Engineer: The target is holo-ACP synthase from Archangiaceae: MRLVGHGIDIVEVGRIRDLLATSREDFEPAWFTSVEQEAARQHPDPAAFYARRHAAKEAVLKALGTGLTQDIAPIDVEIQAQESGAPVVVLSGGALAVAKQLGIRRWLLSISDTEHLAIASALALQDDS

The starting nanobody, numbered sequentially along its chain, is: QVQLQESGGGLVQAGGSLRLSCTASGRTFYIKAMGWFRQAPGKDREFVAAIILSGGSTDNAGSVKGRFTISRDNAKNTVYLQMNSLKPEDTAVYYCAAAESPYTSLRRSVIYWGQGTQVTVSS

A model of the two together, with the target as the first chain:
Amino acid sequence: MRLVGHGIDIVEVGRIRDLLATSREDFEPAWFTSVEQEAARQHPDPAAFYARRHAAKEAVLKALGTGLTQDIAPIDVEIQAQESGAPVVVLSGGALAVAKQLGIRRWLLSISDTEHLAIASALALQDDS
Amino acid sequence: QVQLQESGGGLVQAGGSLRLSCTASGRTFYIKAMGWFRQAPGKDREFVAAIILSGGSTDNAGSVKGRFTISRDNAKNTVYLQMNSLKPEDTAVYYCAAAESPYTSLRRSVIYWGQGTQVTVSS
């Protein structure tokens, strides 16, 4: 396995809480898939749940190195949980297309938080050639 | 909370020029991309132009390429749309838009909208 991308991001939980309170109608569907929104409704602190996903999506997008012209949205990066609770990256749309172009086969994603902050680190891996 | 305020709309003859401005206020630290959409009567809102605030990279719709130029003044939290060689087809309400990621297309990541400013191009 060869490392070909790395991204890190930090998000304030309070900022996400404020966005949900003041701009939910635009923010929530722009950033979170229907799967993620359903999971957030089941979570005791939806703002903290979303902050972790927001940080993870930004970390993944940084590792991809994408920009304005590649038809990519935050919802192209879905963060799921394994049975163990470990986060899993699932790409779709333009994000998946870029990952395939870069030869990315696997992601390693780690998320840590406090009551105030969420941080995510994403590593993009390809097979050795 | 972010508010976007447009200005510079109006009535202009075909072939003329207008410059639109959009100033962001509130919690602007997290805004990473800004741009413009437009909506003509009876049509869907369509993308016009976008700029990444930190590096100045831009994206323009094909229909306005070469005629419209987006720019920014980060000290004023303002983006501009210089519209030259205006045509009757450019008549629309122009909306400022903003997003919090520089890694995504503005077309699909807008979370803040302005109120809109009318541009009317007479023949």

Analyst: Every structure and effect described here comes from a computational prediction of the interface, not from measurement.

Engineer: What does S to Y at position 101 do? This CDR3 serine rests against target W31 and hydrogen-bonds to E58.

Analyst: The variant is predicted to bind far worse. Tyrosine touches target W31, E58 and L61 but loses the hydrogen bond, and binder Y103 loses contact with E58. The ring probably crowds this spot.

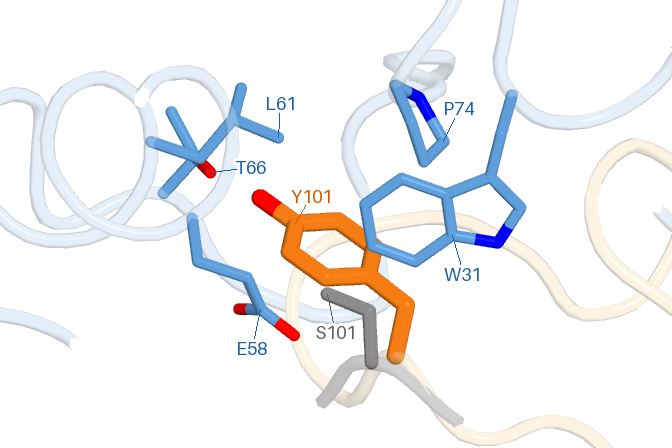
S to Y at position 101, with the old side chain gray, the new one orange, and target residues including W31, E58 and L61 blue. In every panel, a dashed line is a polar contact in that particular model; a bond that most other predictions lack is treated as absent in the text.

Engineer: And R to K at position 108, also in CDR3? Arginine meets target A73, bonds to the D71 backbone and forms a salt bridge with D76.

Analyst: Predicted binding is about the same, so arginine stays. Lysine keeps target A73 and pairs with D71, apparently trading one salt bridge for another.

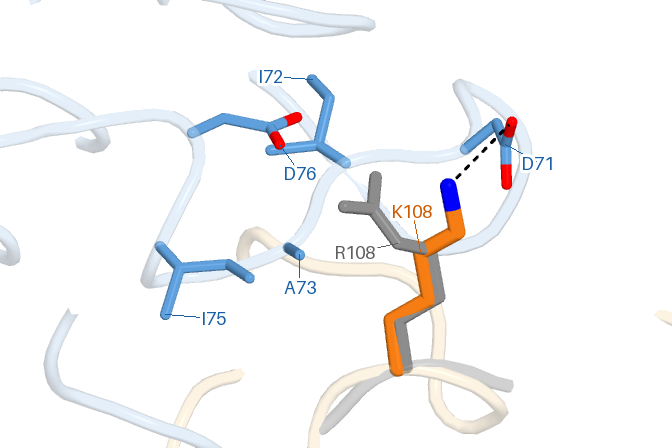
R to K at position 108, near target D71, A73 and D76.

Engineer: What about Y to F at position 112, where CDR3 lies against target L19?

Analyst: It is predicted to bind better and becomes the best design so far. The contact with L19 remains, and this nonpolar neighbor may suit a ring without a hydroxyl.

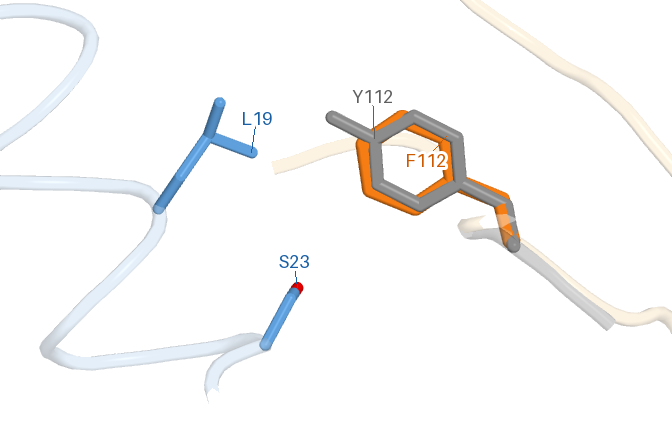
Y to F at position 112, beside target L19 and S23.

Engineer: On that design, what about S to I at position 101 with R to Q at position 108? The old residues bond to target E58 and to D71 and D76, respectively.

Analyst: The calculation strongly disfavors the pair. It yields no reliable placement of the binder, so contacts cannot explain the result.

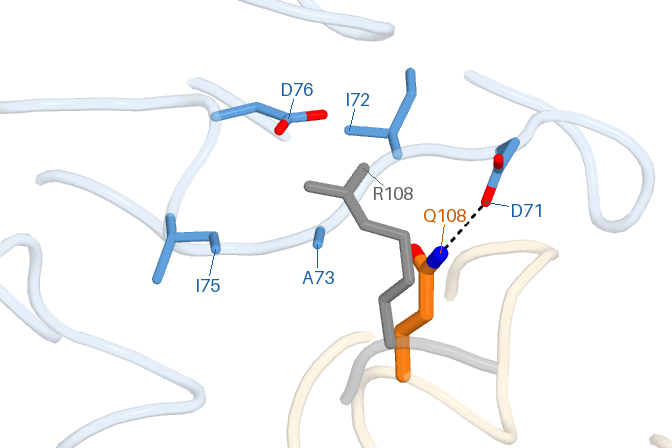
R to Q at position 108, with target D71, A73 and D76.

Engineer: Take Y to W at position 103 and V to T at position 110, both in CDR3. Tyrosine contacts target E58, L61, K62 and T66, while valine grazes D26 and A30.

Analyst: That is a poorer predicted binder. Tryptophan keeps much of that seat and hydrogen-bonds to target E58, but threonine makes no lasting contact and binder S105 slips off target D71. Either substitution could be responsible.

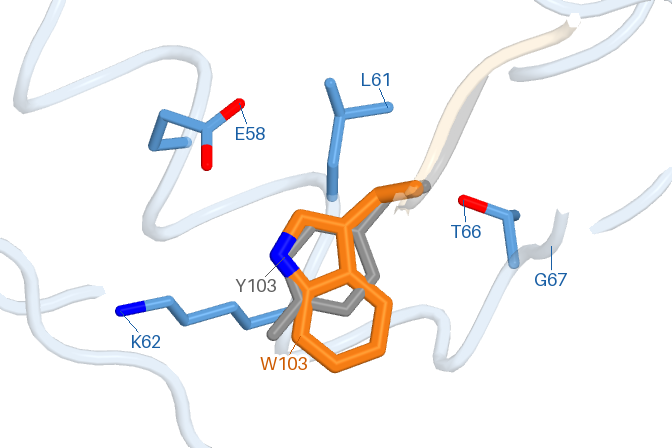
Y to W at position 103, among target E58, L61, K62 and T66.

Engineer: How about T to V at position 58, in CDR2, with I to H at position 111, in CDR3? Threonine brushes target L68 and T69, and isoleucine rests on F27.

Analyst: The variant is predicted to bind much worse. Histidine moves to target W31 and H54, and although other contacts appear, binder R27 and Y30 lose their bonds to target D18 and E12. A polar ring in a hydrophobic spot may shift the binder, but its effect is not isolated.

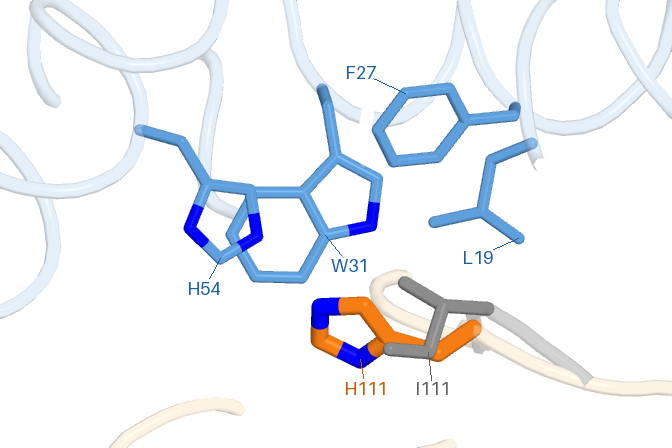
I to H at position 111, with the old binder overlaid on the new pose, near target F27, W31 and H54.

Engineer: Consider A to V at position 33, in CDR1, with R to Y at position 108. Alanine hardly reaches target L68, and arginine engages D71, A73 and D76.

Analyst: The calculation favors this, and both substitutions carry forward. Valine settles against target L68, while tyrosine hydrogen-bonds to D71 and lies along D71, I72 and A73. Fuller coverage of this loop probably helps, though the credit cannot be divided.

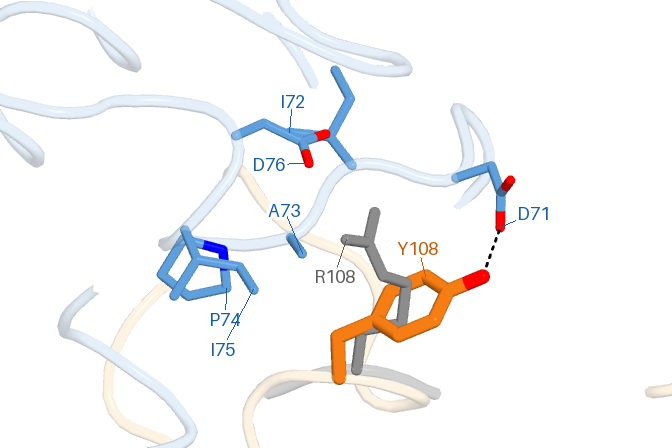
R to Y at position 108, along target D71, I72 and A73.

Engineer: What of Y to F at position 30 with D to S at position 59? The CDR1 tyrosine bonds to target E12 and leans on R15, and the CDR2 aspartate touches L68 and T69.

Analyst: It is predicted to bind worse. Phenylalanine keeps target R15 but lacks the hydroxyl for E12, and serine reaches only L68. Either loss could matter.

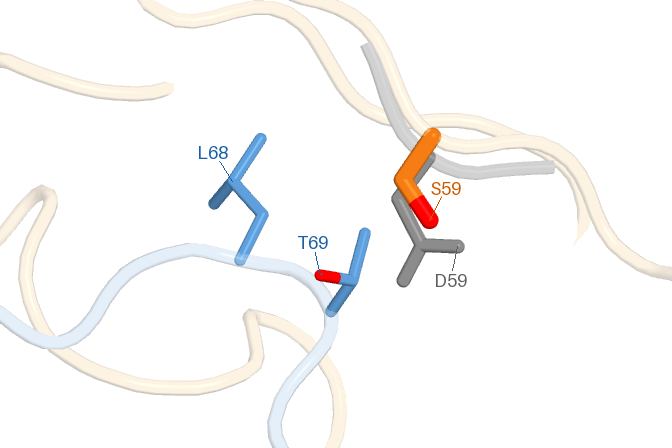
D to S at position 59, beside target L68 and T69.

Engineer: And S to N at position 101 with P to F at position 102? Serine meets target W31 and E58, and proline skims T66, G67 and L68.

Analyst: This is a far poorer predicted binder. Asparagine preserves serine's contacts and phenylalanine scarcely meets the target, so contacts explain little. Extra bulk or the loss of proline's rigidity may disturb CDR3.

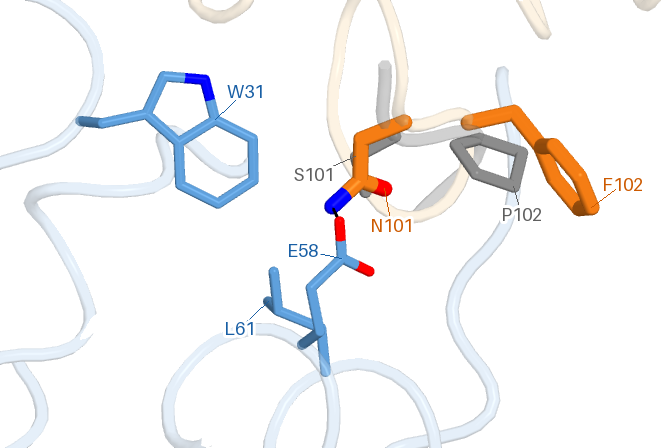
S to N at position 101 and P to F at position 102, near target W31, E58 and L61.

Engineer: How does T to S at position 58 fare with S to F at position 109? Threonine lightly touches target L68 and T69, and the CDR3 serine sits against P74.

Analyst: The pair is strongly disfavored. Position 58 keeps its faint contacts, but phenylalanine lies on target D26, F27, A30 and W31 instead of P74. Binder Y103, T104 and S105 each lose an interaction with the target loop, suggesting that the ring pries CDR3 away.

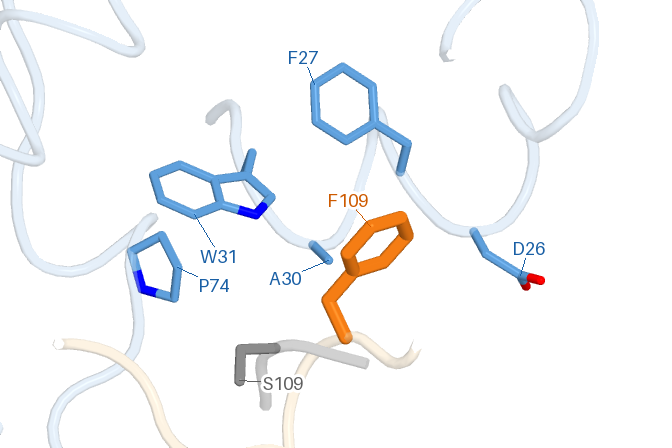
S to F at position 109, with target F27, W31 and P74.

Engineer: What about D to Y at position 59 alone, where aspartate contacts target L68 and T69?

Analyst: Predicted binding is much worse. Tyrosine touches the same residues, but elsewhere binder Y30 loses target E12, and binder E100 gains target W31 and H54. The larger side chain may tilt the binder.

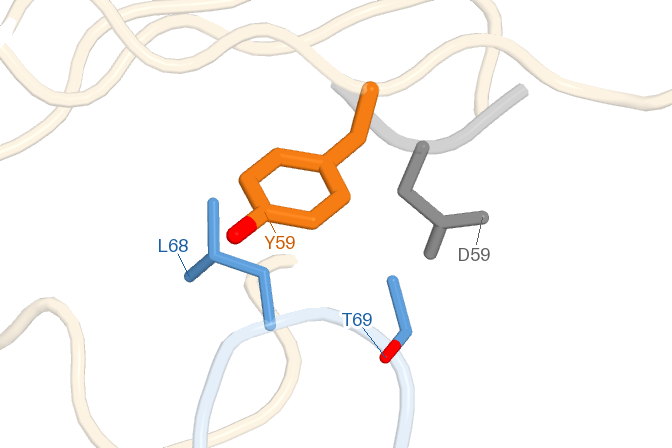
D to Y at position 59, beside target L68 and T69.

Engineer: And S to G at position 105? This CDR3 serine lies against target D71 and shares a backbone hydrogen bond with I72.

Analyst: The calculation disfavors it heavily. The backbone bond survives, but the contact with D71 goes, and glycine probably makes the binder's loop too flexible.

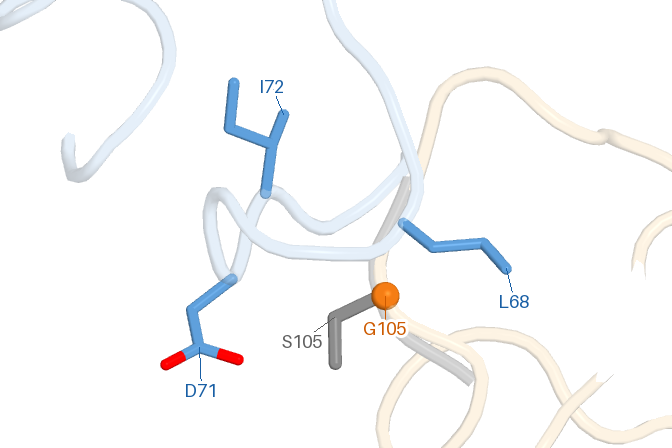
S to G at position 105, near target L68, D71 and I72.

Engineer: Take Y to Q at position 30 with I to F at position 111. Tyrosine meets target E12 and R15, and isoleucine touches L19 and F27.

Analyst: The variant is predicted to bind far worse. Glutamine loses the bond to target E12, while phenylalanine keeps L19 and F27 and adds W31. The missing tyrosine or crowding at 111 could be the cause.

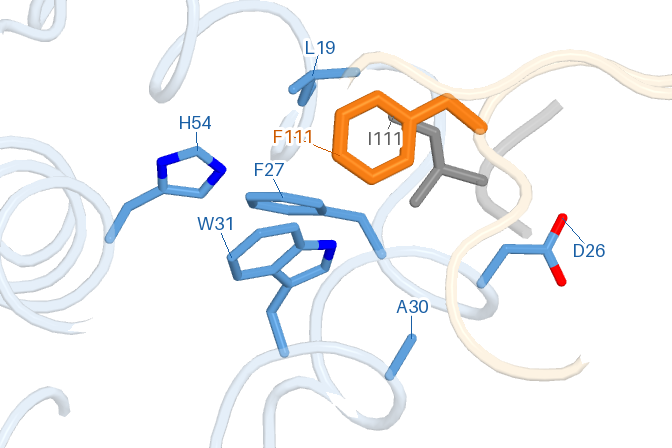
I to F at position 111, among target L19, F27 and W31.

Engineer: What does Y to V at position 108 do? Tyrosine covers target D71, I72 and A73.

Analyst: It gives a much poorer predicted binder. Valine retains only A73 and cannot form the hydrogen bond. This position seems to need reach and a polar tip, which tyrosine, arginine and lysine share.

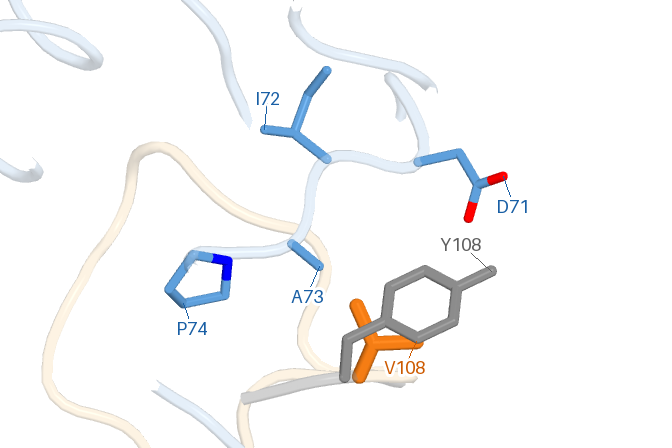
Y to V at position 108, with target D71, I72 and A73.

Engineer: How about R to Y at position 27, where CDR1 forms a salt bridge with target D18?

Analyst: The prediction is essentially unchanged, and arginine stays. Tyrosine only grazes target R15, so the salt bridge appears to contribute little.

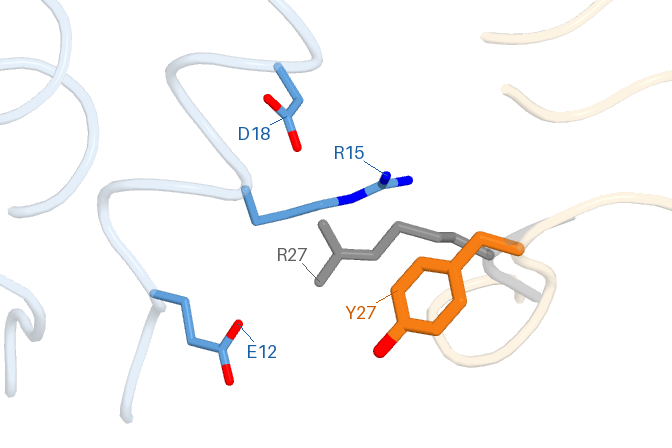
R to Y at position 27, near target E12, R15 and D18.

Engineer: Consider E to N at position 100 with V to L at position 110. The CDR3 glutamate pairs with target R15, and valine brushes D26 and A30.

Analyst: The calculation strongly disfavors this. Asparagine hydrogen-bonds to target W31 and H54 but gives up the salt bridge, and leucine finds no stable partner. The lost charge is a plausible cause, though leucine may contribute.

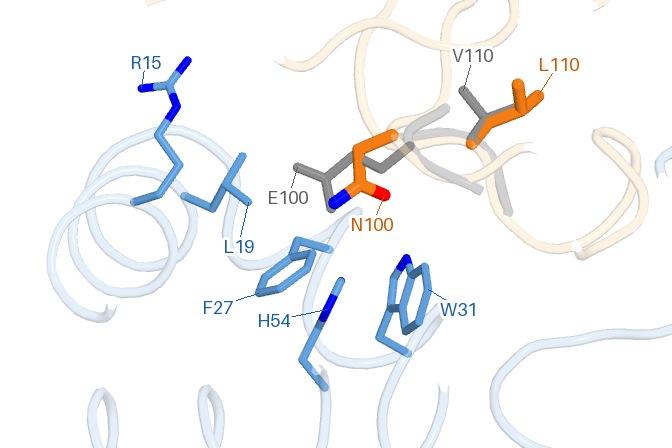
E to N at position 100 and V to L at position 110, with target R15, W31 and H54.

Engineer: And G to D at position 55 with E to D at position 100? The CDR2 glycine makes no consistent contact, and glutamate has its bridge to target R15.

Analyst: This is a better predicted binder and becomes the best design so far. Binder D100 keeps the bridge and adds hydrogen bonds to target W31 and H54, while binder Y30 switches from target E12 to D18. Position 55 still lacks a partner, so the shorter acid at 100 is the likelier explanation, though it is not isolated.

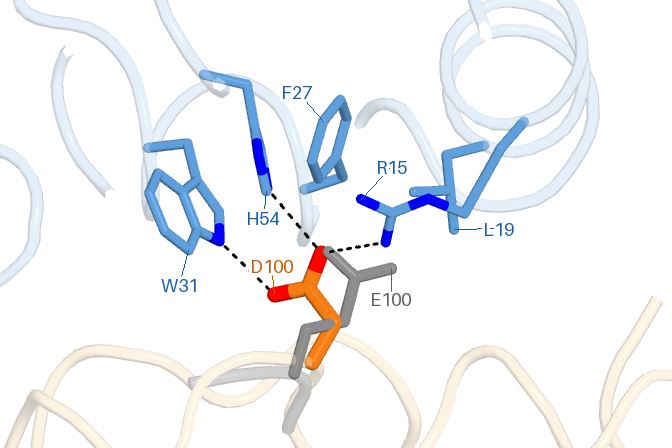
E to D at position 100, among target R15, W31 and H54.

Engineer: What about Y to R at position 108 with F to Y at position 112? Tyrosine lies along target D71 to A73, and phenylalanine rests on L19.

Analyst: Predicted binding is about level, so neither reversion is kept. Arginine regains its salt bridge with target D76, and tyrosine still touches L19. The earlier gains may depend on the surrounding sequence, or these two changes may offset each other.

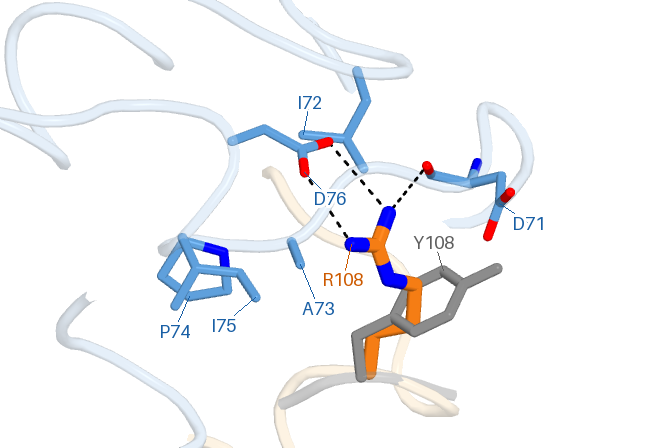
Y to R at position 108, near target D71, A73 and D76.

Engineer: Which design is best overall?

Analyst: The one carrying V33, D55, D100, Y108 and F112, which is predicted to bind far better than the start and has a confidently modelled interface: QVQLQESGGGLVQAGGSLRLSCTASGRTFYIKVMGWFRQAPGKDREFVAAIILSDGSTDNAGSVKGRFTISRDNAKNTVYLQMNSLKPEDTAVYYCAAADSPYTSLRYSVIFWGQGTQVTVSS

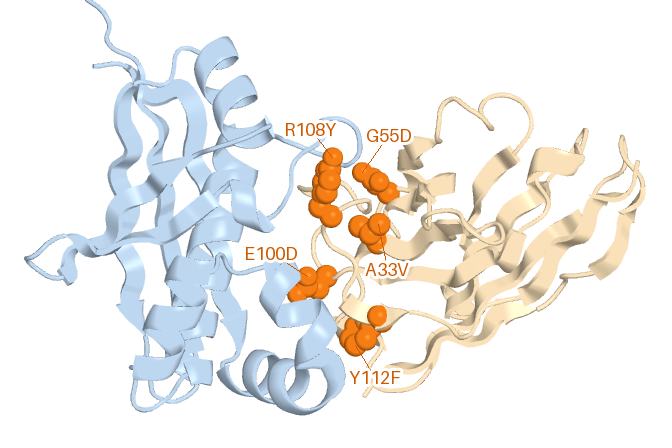
The whole final complex, with the target pale blue, the binder pale orange and side chains that differ from the start as orange spheres.

Engineer: What does this target want from a binder?

Analyst: The predictions favor an interface carried mainly by CDR3. Against the target's helices, they favor a short acid at binder position 100 for target R15, W31 and H54, a small serine at 101 for E58, and tyrosine at 103 for L61 and K62. Nonpolar binder I111 and F112 suit the patch around target L19. Along the target loop from L68 to P74, they favor modest side chains such as binder V33, D59, S105 and S109, plus a long residue with a polar tip at 108.

The clearest things to avoid are tyrosine at 59 or 101, glycine at 105 and valine at 108. Paired substitutions also caution against rings at 109 or 111, removing the charge at 100 and replacing the tyrosine at 30.